Client: What surface of the target does this nanobody cover?

Consultant: A patch of loops and adjoining helix residues, rich in charged side chains, on a gammaproteobacterial DSP-PTPase phosphatase fused to an NAD+ kinase domain-containing protein. All structures and outcomes here are computed, not measured.

Client: The target, possibly a single domain, is: MSYLKSIKEKAIKIGLLIVLSLSLQVCSNESTNPAGYDMRNTAIPVTNLTTGGQPSKNDLAKMAKNGVKVIVNLRTKGEFRKFDEKKVVESLGMKYVSIPIGDEKDFNLNNVKLLDEALAGLKSPAVVHCASSNRVGGLLALRENLIKNSSVQDSITFGRKSGMGSSEKTVKKLFK

The starting nanobody is: EVQLVESGGGLVQAGGSLRLSCVASGIILSRHDLAWYRQPPGNERDWVATIEGSDTYYADSVKGRFTVSRDNAKNTLYLQMNSLEPEDTATYYCWDPFAIIWGQGTLVTVSS

Folding the sequences together gives this model.
Amino acid sequence: MSYLKSIKEKAIKIGLLIVLSLSLQVCSNESTNPAGYDMRNTAIPVTNLTTGGQPSKNDLAKMAKNGVKVIVNLRTKGEFRKFDEKKVVESLGMKYVSIPIGDEKDFNLNNVKLLDEALAGLKSPAVVHCASSNRVGGLLALRENLIKNSSVQDSITFGRKSGMGSSEKTVKKLFK
Amino acid sequence: EVQLVESGGGLVQAGGSLRLSCVASGIILSRHDLAWYRQPPGNERDWVATIEGSDTYYADSVKGRFTVSRDNAKNTLYLQMNSLEPEDTATYYCWDPFAIIWGQGTLVTVSS
């Protein structure tokens, strides 16, 4: 009697572990490329905003086709050399905005305001990118807090959704 | 914690060679884009070279004289500097744009 009950309890626990394992796989797969772009760490943290790393020429062509109006690049001069991104973006009919973030000091209110202006209330689709999305997530977390007056916790959550990694340490010092 | 530590700087006569090293900890260097910058005395930092995967890019002033490379087993970025000129005198920095981290710098002085 005790033996049969023990076998059923073990089978139930094994079944629950399998279900949890499958759910974790599905959740991790959902975030790998949500926008169909090749750029690293692609995310859509809110409607009309796509974030990520460096887009390819093919990504930029797809962005234009998908109705993206502005590409905001946080990479510094000299950081990317494979092609002239400004020329490619503009030849596709999109606006190109450069807001170089190269140091901790570049996470500041002036650059947050430039980003906010470039996003234009997200009335049309926009892309914000750097090399890997880390700087993008950090600057967007600051915008949530300093411009949109979101709580520290909500700003961190939004930043992480947008690709914030090591930049979190820097931007947390700057929250109001 | 991520750190980048440069070494290999020093005094060298014009026409000489040096190899700079940048050792990383807390990251896997082979998965990052990496760059060398230099800051001449009294001037701003200037871009020198970039490595992205197997691709390398150079400022015009160093092209043909400098070579950037990495050793994945040692988690180390290198800058081989040949045919050094007095104008190459600077503090040299490595930079990881993914981690947004600079090394402390290593001074290269090229005497005429």

Numbering is sequential along each chain, not by an antibody scheme. Tell me whether Glu52→Lys + Trp95→His + Ile100→Val affects binding. The binder's Glu52, in CDR2, forms a salt bridge with target Arg75. In CDR3, Trp95 rests against target Glu79 and Gly102, and Ile100 against Phe107 and Arg135.

Consultant: It seems to: predicted binding weakens greatly, and no reliable pose emerges. Lysine may repel target Arg75, but the smaller CDR3 side chains could also contribute.

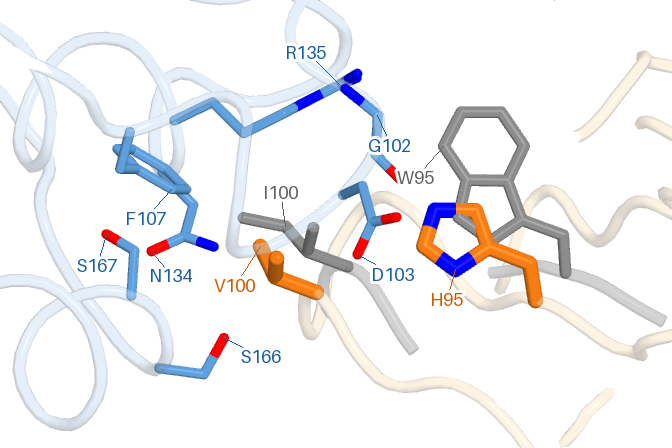
Ile100→Val and Trp95→His near target Gly102, Phe107 and Arg135, with old side chains gray, new ones orange and target residues blue. The close-ups each come from a single predicted structure, whose polar contacts are dashed; only those that persist from model to model count as bonds in the text.

Client: Does Tyr57→Glu + Pro97→Tyr hurt or help? Tyr57, in CDR2, lies against target Arg81 and Lys82. Pro97, in CDR3, touches target Glu79 and makes a backbone hydrogen bond to Arg135.

Consultant: It hurts badly in the prediction, leaving the binder's placement uncertain. Glutamate may be no substitute for a ring against those long side chains, or tyrosine may crowd position 97.

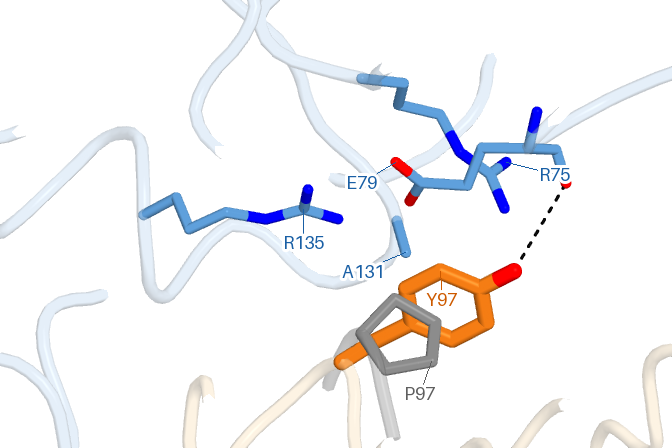
Pro97→Tyr near target Arg75, Glu79 and Arg135.

Client: Rate Asp55→Ile + Phe98→Leu as positive, negative or null for predicted affinity. Asp55, in CDR2, pairs with target Lys82. Phe98, in CDR3, contacts target Arg40, Ala131 and Ser132, with a backbone hydrogen bond to Asn134.

Consultant: Strongly negative, by prediction. No dependable complex results; losing the charge pair and the aromatic ring are both plausible causes.

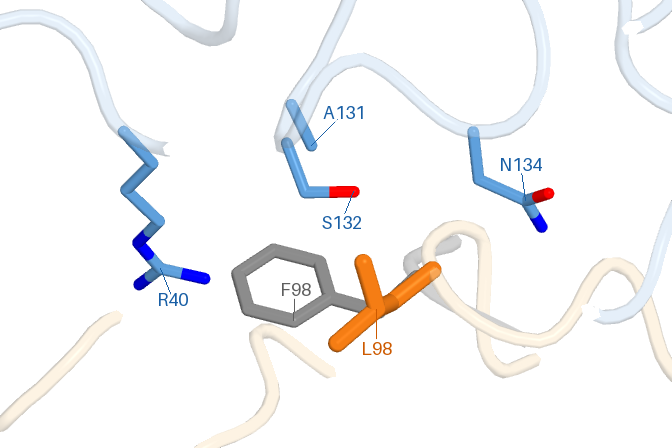
Phe98→Leu near target Arg40, Ala131 and Ser132.

Client: Is Trp95→His + Ile100→Asp expected to give the target a stronger partner? The old residues cover its Glu79, Gly102, Phe107 and Arg135.

Consultant: No, a far weaker one is predicted, without a settled pose. Aspartate could in principle pair with target Arg135, but a charge probably sits poorly against Phe107, and histidine offers less surface than tryptophan.

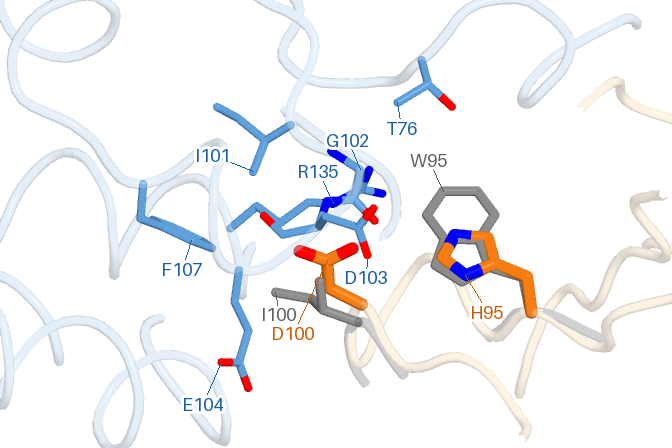
Ile100→Asp and Trp95→His, overlaid on the incumbent's pose, near target Gly102, Phe107 and Arg135.

Client: Which is predicted to bind more tightly, Arg31→Tyr + Asp33→Glu + Glu52→Trp or the incumbent, still the starting design? In CDR1, Arg31 grazes target Arg40, while Asp33, like Glu52, pairs with target Arg75.

Consultant: The incumbent is expected to. The variant cannot be placed reliably, though disturbing the acids that face target Arg75 may be the cost.

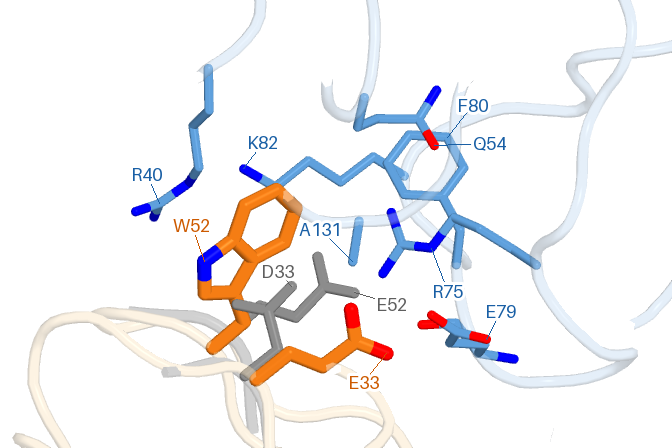
Glu52→Trp and Asp33→Glu, overlaid on the incumbent's pose, near target Arg40, Arg75 and Lys82.

Client: Does Phe98→Asn + Ala99→Asp affect binding? Phe98 lies on target Arg40, Ala131 and Ser132; Ala99 has a backbone hydrogen bond to target Ser166.

Consultant: It seems to: modelled binding weakens. Asn98 keeps the backbone bond to target Asn134 but loses the ring's packing, and Asp99 hydrogen-bonds to target Ser166. Binder Tyr37 and Trp95 gain bonds to the target backbone at Lys77 and Gly102, and Trp47 meets target Gly78. The lost packing probably outweighs these gains.

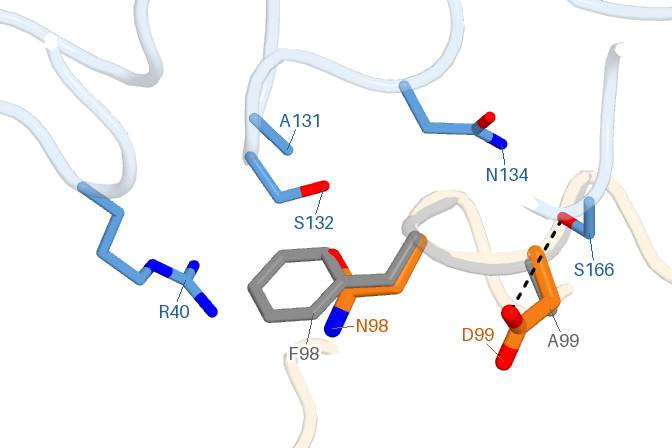
Phe98→Asn and Ala99→Asp near target Arg40, Asn134 and Ser166.

Client: Say whether Thr50→Leu + Ile100→Asp hurts or helps. Thr50, in CDR2, just brushes target Gly78 and Glu79; Ile100 contacts target Phe107 and Arg135.

Consultant: It is predicted to hurt greatly, and no convincing pose appears. Aspartate at 100 is again suspect, although leucine might crowd position 50.

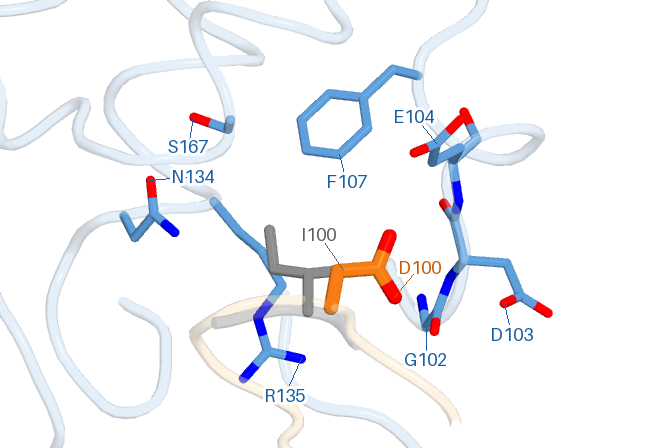
Ile100→Asp, overlaid on the incumbent's pose, near target Asp103, Phe107 and Arg135.

Client: How does Arg31→Tyr + Glu52→Asn + Trp95→Leu rate for modelled affinity? These positions respectively skim target Arg40, pair with Arg75, and cover Glu79 and Gly102.

Consultant: Most likely very negative, as computed. The geometry is unresolved, but removing the charge at 52 or the large ring at 95 could explain it.

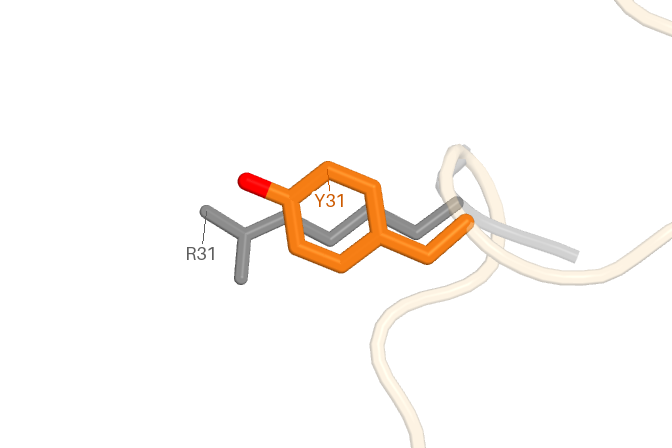
Arg31→Tyr, overlaid on the incumbent's pose, with no target residue close enough to draw.

Client: Is Pro97→Met + Ala99→Asp expected to make a stronger partner? Pro97 touches target Glu79 and bonds to Arg135; Ala99 bonds to target Ser166.

Consultant: Yes, a far stronger one is predicted, and it becomes the incumbent. Met97 keeps proline's contacts, while Asp99 both hydrogen-bonds to and presses against target Ser166. Binder Ile100 now reaches target Asp103, though binder Asp33 loses its bridge to Arg75. Replacing rigid proline may let CDR3 settle better, and aspartate suits a serine partner, but neither mutation is tested alone.

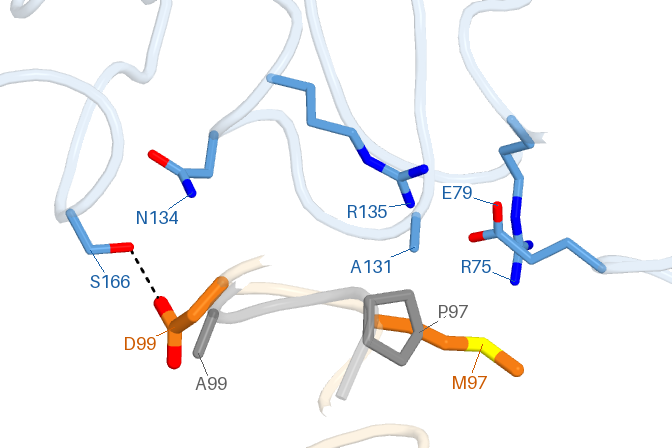
Pro97→Met and Ala99→Asp near target Glu79, Arg135 and Ser166.

Client: Compare Met97→Tyr + Phe98→Ile + Asp99→Ser with this incumbent: which is expected to bind more tightly? That stretch contacts target Glu79 and Arg135, the patch around Ala131, and Ser166.

Consultant: The incumbent, by a wide predicted margin. The variant has no trustworthy pose. Tyrosine at 97 and a non-aromatic residue at 98 both recur from earlier losses, so either may be responsible.

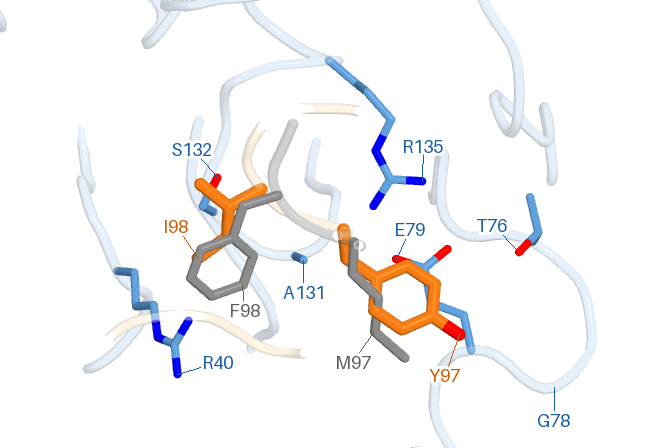
Phe98→Ile and Met97→Tyr near target Arg40, Glu79 and Ala131.

Client: Tell me whether Asp55→Arg + Trp95→Phe changes binding. Asp55 pairs with target Lys82; Trp95 covers target Glu79 and Gly102.

Consultant: It seems to: computed binding falls sharply. Arg55 touches target Lys82, bringing like charges together, Phe95 only grazes target Gly102, and binder Ile100 leaves Asp103. Repulsion and reduced packing probably both matter.

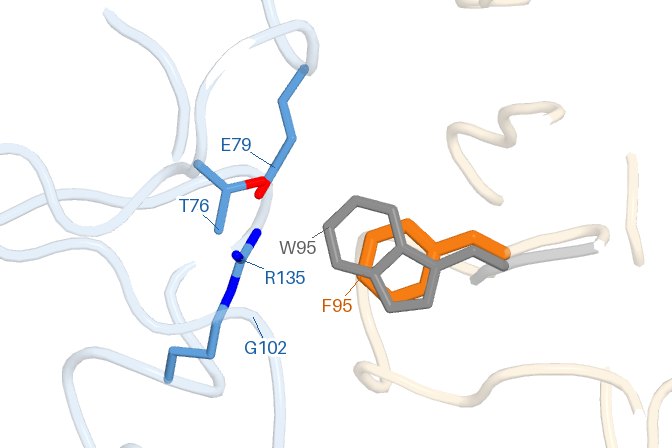
Trp95→Phe near target Glu79 and Gly102.

Client: Does Arg31→Asn + Tyr57→Phe + Ile100→Leu hurt or help? Arg31 brushes target Arg40, Tyr57 currently rests on target Arg81, and Ile100 meets target Asp103, Phe107 and Arg135.

Consultant: It helps in the prediction, and all three carry forward. Asn31 makes a backbone hydrogen bond to target Arg40, Phe57 adds target Lys82, and Leu100 adds target Ile101 and Gly102. Elsewhere, binder Asp33 regains Arg75, Glu52 touches target Lys82, and Phe98 gains a backbone bond to target Ser132. Leucine's branching may fit this surface better, though the credit cannot be divided.

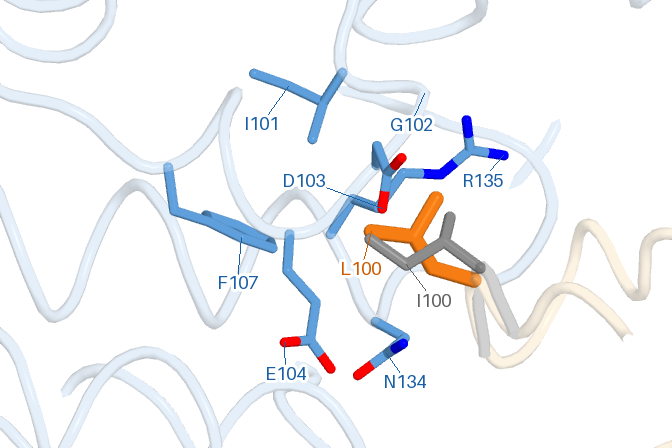
Ile100→Leu near target Ile101, Gly102, Asp103 and Phe107.

Client: Rate Glu52→Ile + Asp99→Ser for computed affinity. Glu52 pairs with target Arg75 and touches Lys82; Asp99 now has a backbone bond to target Ser166.

Consultant: Heavily negative, the prediction suggests, with no clear docking arrangement. Isoleucine cannot form a salt bridge, a likely penalty, but serine at 99 also features in an earlier loss.

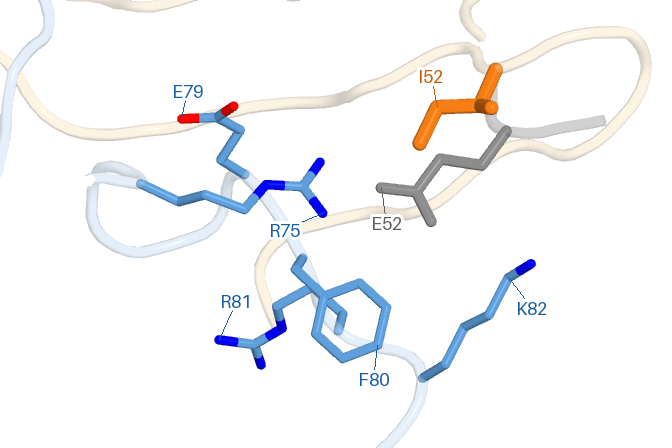
Glu52→Ile near target Arg75, Phe80 and Lys82.

Client: Is Phe57→Val + Trp95→Asn predicted to be a stronger partner? Phe57 spans target Arg81 and Lys82; Trp95 spans target Glu79 and Gly102.

Consultant: No, it is expected to be much weaker. Val57 retains only target Arg81, and Asn95 makes no lasting contact. The backbone bonds to target Ser132 and Ser166 disappear, as does binder Leu100's contact with Asp103. The rings may therefore help seat the wider interface.

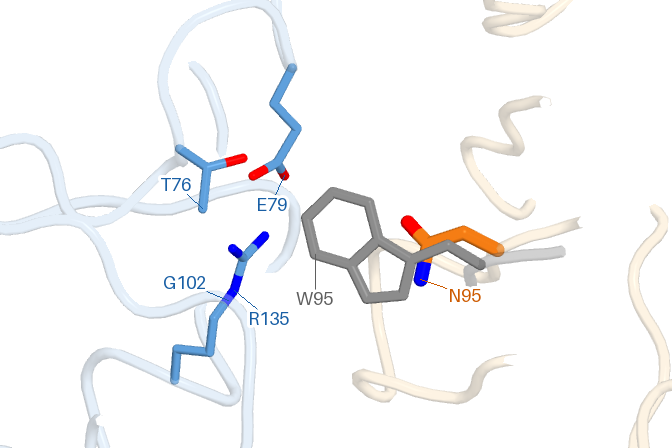
Trp95→Asn near target Thr76, Glu79 and Gly102.

Client: Which is expected to bind more tightly, Ser54→Gly + Phe98→Trp or the incumbent? Ser54, in CDR2, has no stable target contact; Phe98 covers target Arg40, Ala131 and Ser132.

Consultant: The variant is predicted to, and becomes the incumbent. Trp98 keeps the same partners and backbone bonds, Gly54 remains unengaged, and binder Asn31 loses its bond to Arg40. The contacts do not explain the gain. A broader ring may cover the patch more fully, or glycine may relax CDR2.

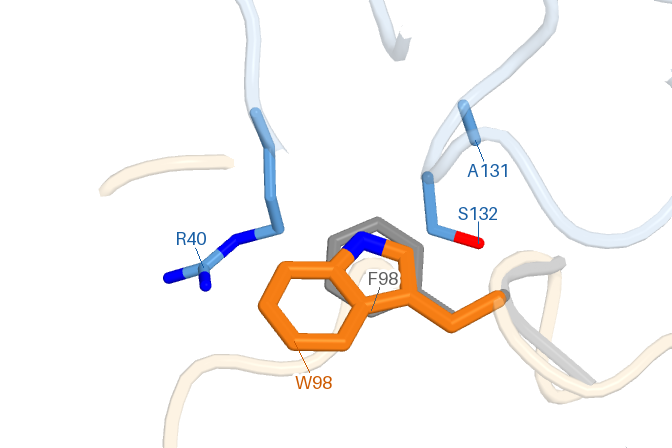
Phe98→Trp near target Arg40, Ala131 and Ser132.

Client: Does Phe57→Tyr + Met97→Ala + Trp98→Asn affect binding? Phe57 contacts target Arg81 and Lys82, Met97 target Glu79 and Arg135, and Trp98 the patch just described.

Consultant: It seems to: modelled binding weakens greatly. Tyr57 and Ala97 preserve their contacts, but Asn98 loses target Arg40, Ala131 and the backbone bond to Ser132. Binder Asn31 and Asp33 engage Arg40 instead, and Trp47 meets target Gly78. The missing ring is the likeliest cause, though not an isolated one.

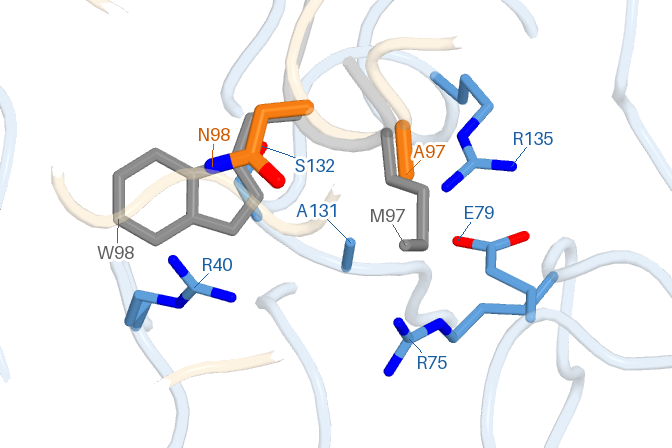
Trp98→Asn and Met97→Ala near target Arg40, Glu79 and Ser132.

Client: Which design is best overall?

Consultant: The one carrying Arg31→Asn + Ser54→Gly + Tyr57→Phe + Pro97→Met + Phe98→Trp + Ala99→Asp + Ile100→Leu. It is predicted to bind far better than the start, with a confidently modelled interface.

Its sequence is: EVQLVESGGGLVQAGGSLRLSCVASGIILSNHDLAWYRQPPGNERDWVATIEGGDTFYADSVKGRFTVSRDNAKNTLYLQMNSLEPEDTATYYCWDMWDLIWGQGTLVTVSS

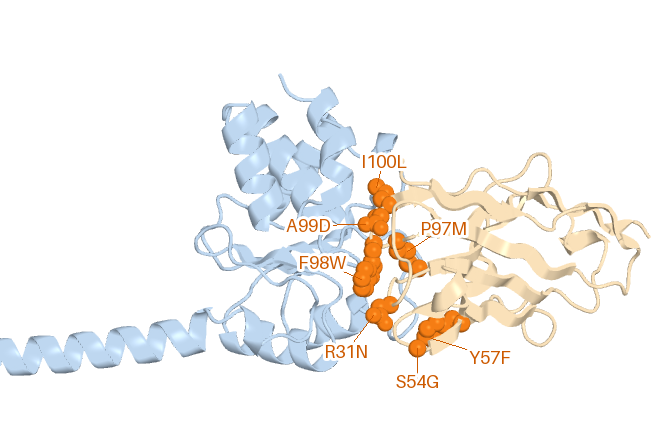
The whole final complex, target pale blue and binder pale orange, with side chains that differ from the start as orange spheres.

Client: What does this target want from a binder?

Consultant: The predictions favor large nonpolar side chains in CDR3: tryptophan at 95 against target Glu79 and Gly102, an aromatic at 98 over target Arg40, Ala131 and Ser132, and leucine at 100 beside target Phe107. Methionine at 97 and aspartate at 99 are favored together, with backbone bonds to target Arg135 and Ser166.

In CDR2, they favor acids at 52 and 55, facing target Arg75 and Lys82, and a ring at 57 along target Arg81 and Lys82. The binder's framework Trp47 and Trp102, never varied, meet target Arg81 and Gly102 respectively.

Because the mutations come in groups, each preference is an inference. On that footing, the predictions argue against shrinking 95, removing the ring at 57 or 98, putting tyrosine at 97, serine at 99 or aspartate at 100, and neutralizing or reversing the charges at 52 and 55.